Substitutions in a minibinder against the chaperone NapD

The target is the chaperone NapD from Geobacteraceae.

Target sequence: MPISGIVVSCRPDEAGGVAEKLAVYQGIEVHGVLADGKIVAVIEADTIDAEVDLVKGLQQMEGVISVQLAYHNFEDAAPEGAHPAGF

Starting binder sequence: NLYKSLSPREQRRVRKGINIFLAFVLAGAPLYFLYDFLEDDPEVALVAYEMIVANRESILKSMSPKLAERFKRNLEEFKEFVKRLLAKAAQ

All structures and binding outcomes described here come from computation, and none has been measured.

The first mutant of the binder, Y3L+K16N, is expected to reduce affinity relative to the starting design, which remains the reference. In the binder's first helix, K16 lies against target I3 and E29 and forms salt bridges with target E29 and E44. The shorter, neutral asparagine loses both bridges and only grazes the target. Binder loop position 3 makes little contact as either residue, so the lost charge pairs are the likelier cause, although the two substitutions are not tested separately.

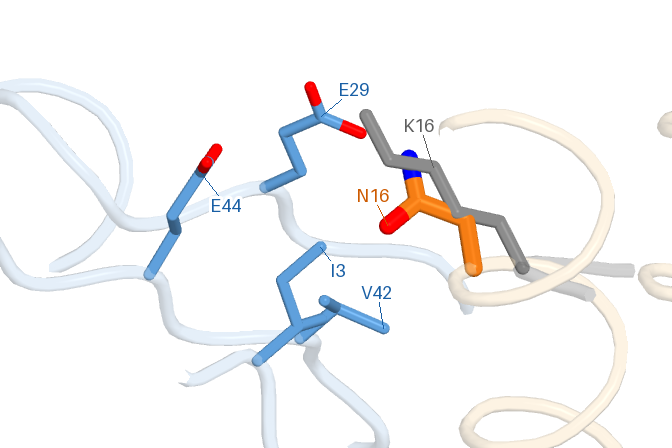
K16N near target I3, E29, V42 and E44, with the old side chain in gray, the new one in orange and target residues in blue. Throughout, dashed lines are the polar contacts of just the one model drawn; the text follows the consensus of the predictions, so the two can differ.

A23H is expected to reduce affinity sharply. Binder A23, in the first helix, sits against G5 of a target strand, where the lack of a side chain allows a close approach. Histidine hydrogen bonds to the backbone of target G5 and A70 and reaches target I6 and V7. However, binder L26 loses target A70, and binder A27 loses its backbone hydrogen bond to target K38. The ring probably makes its own contacts at the expense of the helix's fit.

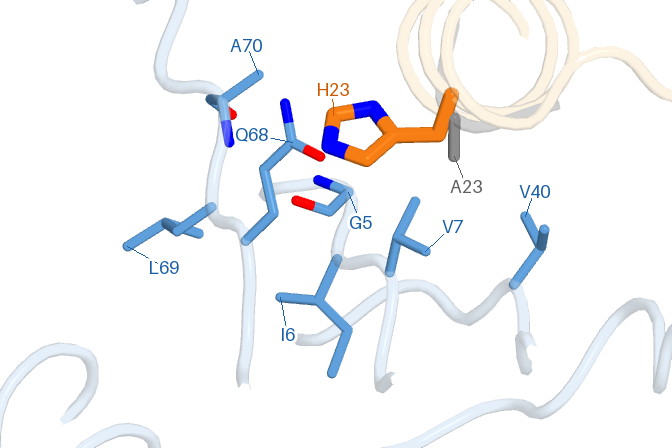
A23H with target G5, I6, V7 and A70.

For R15P+F24R, the prediction is reduced affinity. Both positions are in the first helix. Proline keeps the contact with target I3, while arginine stays against target V40 and adds a hydrogen bond to the backbone of target H31. Nearby, binder F33 loses target L34. Proline can strain a helix, and a charge is costly to bury beside valine, so either substitution could be responsible.

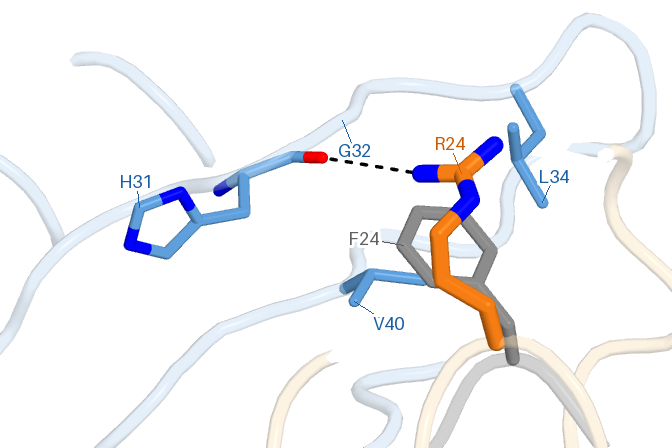
F24R with target H31, G32, L34 and V40.

With A27F, a large drop in affinity is expected. Binder A27, near the end of the first helix, rests on target V7 and makes the backbone hydrogen bond to target K38. The mutant cannot be placed reliably on the target, so its contacts are unknown. Plausibly, a phenyl ring does not fit where a methyl group sat.

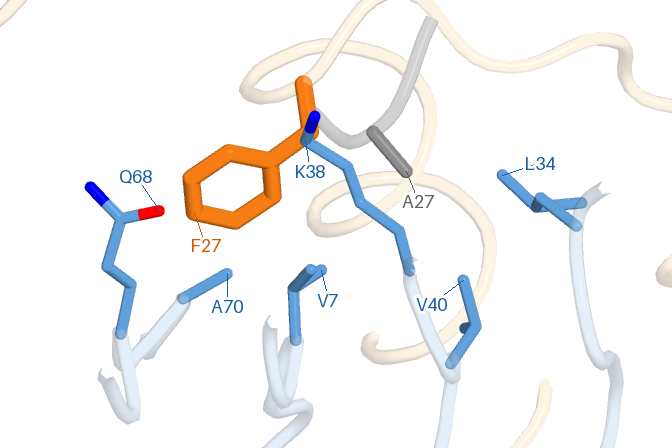
A27F with target V7, L34, K38 and V40.

A23L is also expected to reduce affinity greatly. Leucine keeps alanine's contact with target G5 and extends to target I6 and V40, but binder L26 and A27 both lose target V7, and L26 loses target A70 too. A polar ring and a hydrophobic branch thus disturb the same next turn of the helix, which suggests that size is the problem.

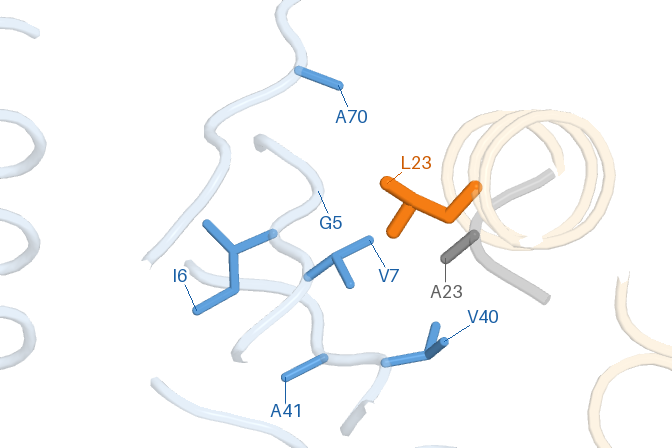
A23L with target G5, I6, V7 and V40.

I20L+E50Q is expected to enhance affinity and becomes the reference. In the first helix, leucine covers target H31 and V42 as isoleucine did, and binder K16 now also meets V42. In the third helix, binder Q50 brushes target G86, whereas glutamate had no lasting partner. Leucine generally suits helices better than the beta-branched isoleucine and may seat this one better, but neither substitution can be credited alone.

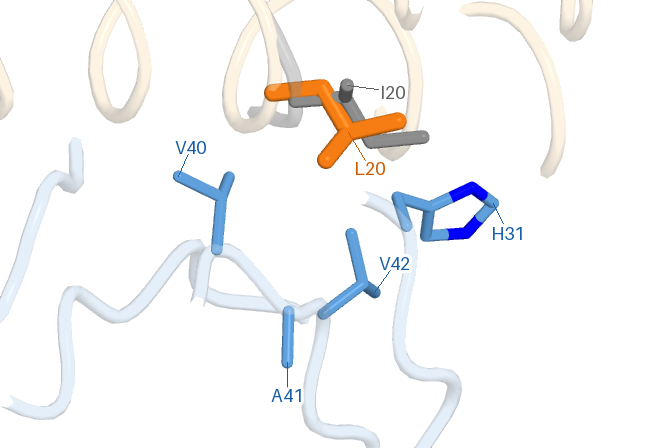
I20L with target H31, V40, A41 and V42.

K4R leaves predicted affinity about the same and is not kept. Neither lysine nor arginine at this binder loop position holds a contact with the target, and the positive charge is conserved.

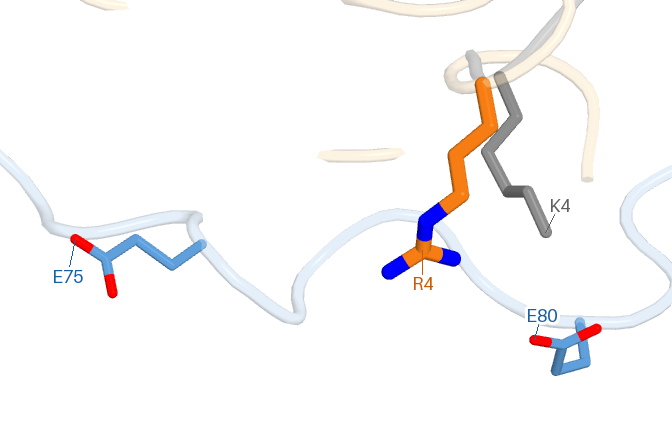
K4R with target E75 and E80, the old binder overlaid on the new pose.

R15K is expected to make little difference to affinity, so the reference stands. From the first helix, lysine leans on target I3 as arginine did and adds a salt bridge to target E75. Surface charge pairs compete with water, which may be why this one brings no clear gain.

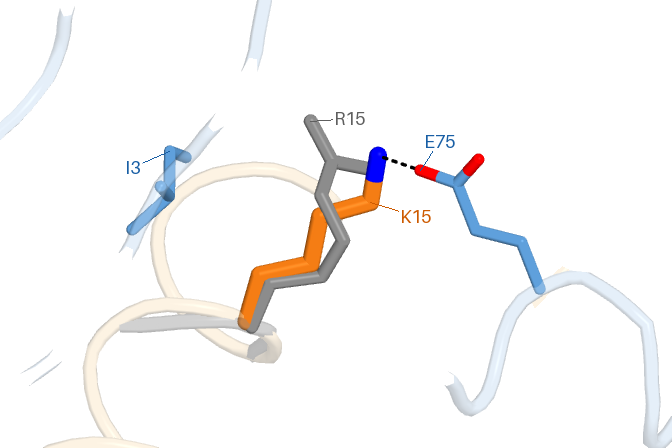
R15K with target I3 and E75, the old binder overlaid on the new pose.

For N1Q, no real change in affinity is predicted, and the substitution is dropped. It lengthens an amide side chain at the binder's amino terminus, where neither version engages the target consistently.

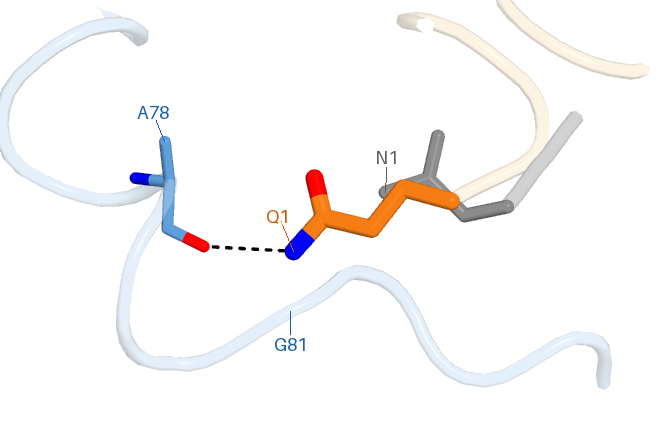
N1Q with target A78 and G81, the old binder overlaid on the new pose.

N19Q is expected to enhance affinity and joins I20L+E50Q in the reference. Binder N19, in the first helix, hydrogen bonds to the backbone of target I3 and touches target S4 and Y71. Glutamine lies along target I3 and S4 and bonds to the backbone of target G5 instead. Its extra methylene may position the amide better against the strand, apparently outweighing a lost contact between binder M51 and target F74.

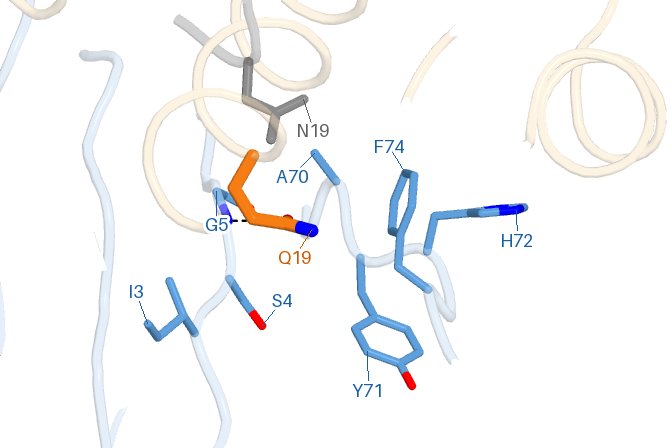
N19Q with target I3, S4, G5, Y71 and H72.

Predicted affinity holds steady with L46K, which is not carried forward. Binder L46, in the third helix, only skims target P84, and lysine finds no regular partner, so there seems to be little to lose here.

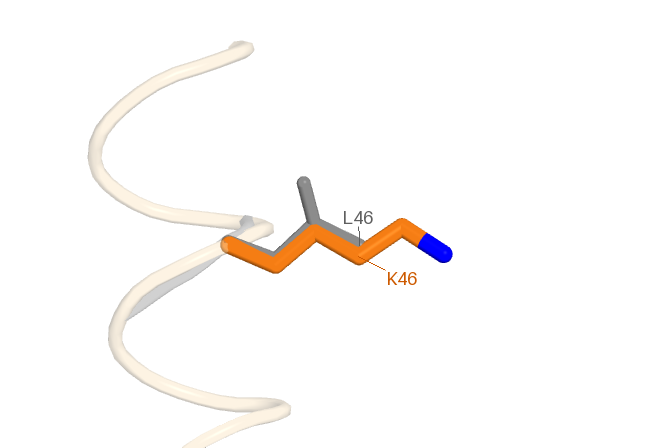
L46K with the old binder overlaid on the new pose and no target residue close enough to draw.

S5N is expected to be neutral for affinity, leaving the reference unchanged. One small polar residue replaces another in the binder's opening loop, and neither stays in contact with the target.

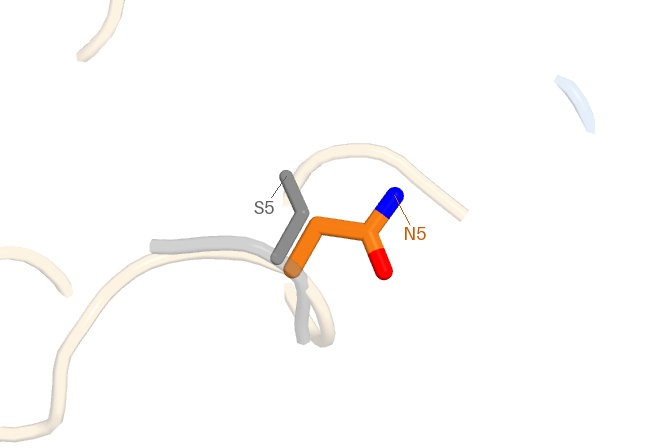
S5N, with no target residue close enough to draw.

With F24L, affinity is expected to improve, and the substitution is added to the reference. Leucine rests on target V40 from the first helix, just as phenylalanine did. Meanwhile, binder L20 loses target V42, and binder A27 loses its backbone hydrogen bond to target K38. A smaller hydrophobic side chain may fit more comfortably here, but the contacts do not explain the gain.

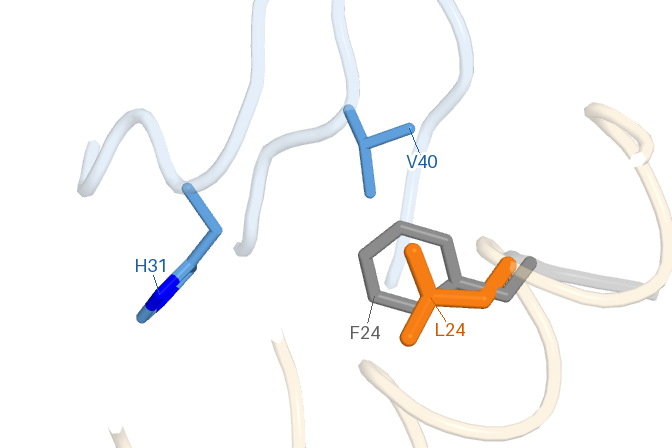
F24L with target H31 and V40.

F37Y+S58E is predicted to bind about as well as the reference and is set aside. In the second helix, tyrosine preserves the aromatic contact with target H31. In the third, glutamate lies against target H72, which serine scarcely reached. Together, the added hydroxyl and fuller contact bring no evident benefit.

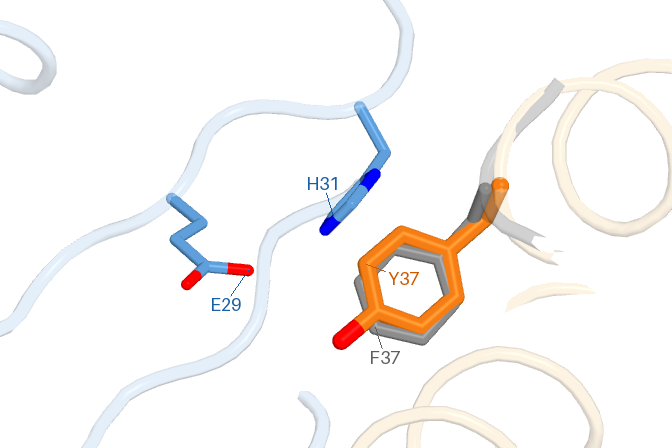
F37Y with target E29 and H31.

I59L has essentially no effect on expected affinity and is not retained. Both isomers meet target H72 from the binder's third helix, suggesting that this contact tolerates either branching pattern.

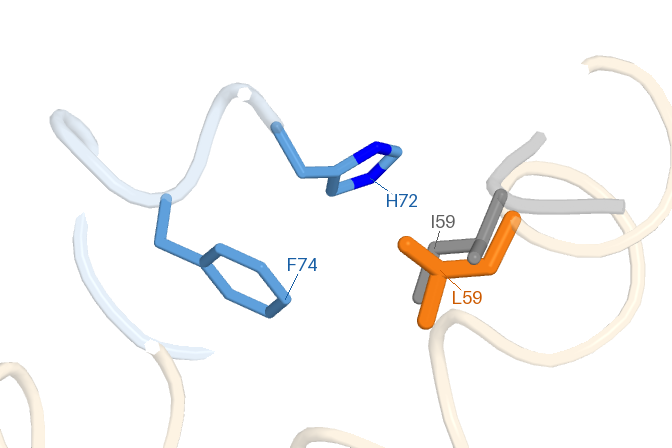
I59L with target H72 and F74.

R15H+K83I is expected to leave affinity much as it is, so the reference stays. Binder R15 contacts target I3 and hydrogen bonds to the backbone of target M1, whereas histidine retains only a glancing contact with I3. Binder position 83, in the fourth helix, has no stable target partner before or after. The arginine's contacts therefore look dispensable, unless the two substitutions offset each other.

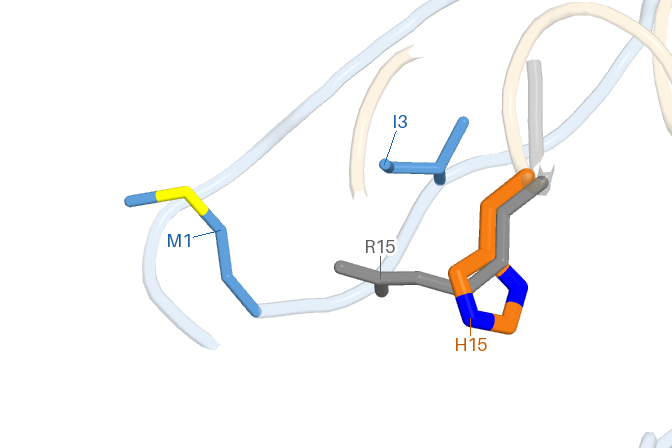
R15H with target M1 and I3.

The best design overall is I20L+E50Q+N19Q+F24L, which is expected to have much higher affinity than the starting binder.

Final binder sequence: NLYKSLSPREQRRVRKGIQLFLALVLAGAPLYFLYDFLEDDPEVALVAYQMIVANRESILKSMSPKLAERFKRNLEEFKEFVKRLLAKAAQ

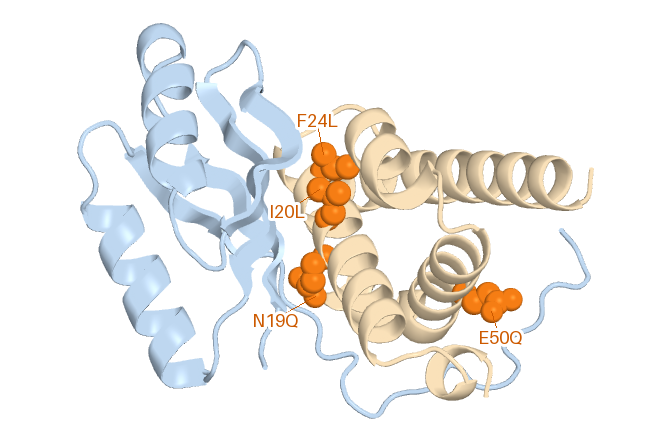
The whole final complex, with the target in pale blue, the binder in pale orange and side chains that differ from the start as orange spheres.

The predictions favor a binder whose first helix lies close against NapD's strands. Along that helix, they favor lysine at position 16 to pair with target E29 and E44, and glutamine at 19, which in the final design hydrogen bonds to the backbone of target G5 and H72. Leucine is preferred at binder position 24, over target V40. It also suits position 20, beside target H31, although that evidence is shared with E50Q. Around this core, binder L26 meets target V7 and A70, binder F33 and F37 cover target H31, and binder I18, N55 and I59 contact the target loop bearing H72 and F74.

Binder positions 23 and 27, facing target G5 and V7, are best left as alanine, since every larger residue tried there carries a heavy predicted cost. Removing the charge at binder position 16, or introducing proline at 15 or arginine at 24, also looks unfavorable, though each is seen only in a double mutant. Conservative changes in the binder's opening loop offer little. Against this target, a close fit of the whole helix appears to matter more for predicted affinity than extra contacts from any one side chain.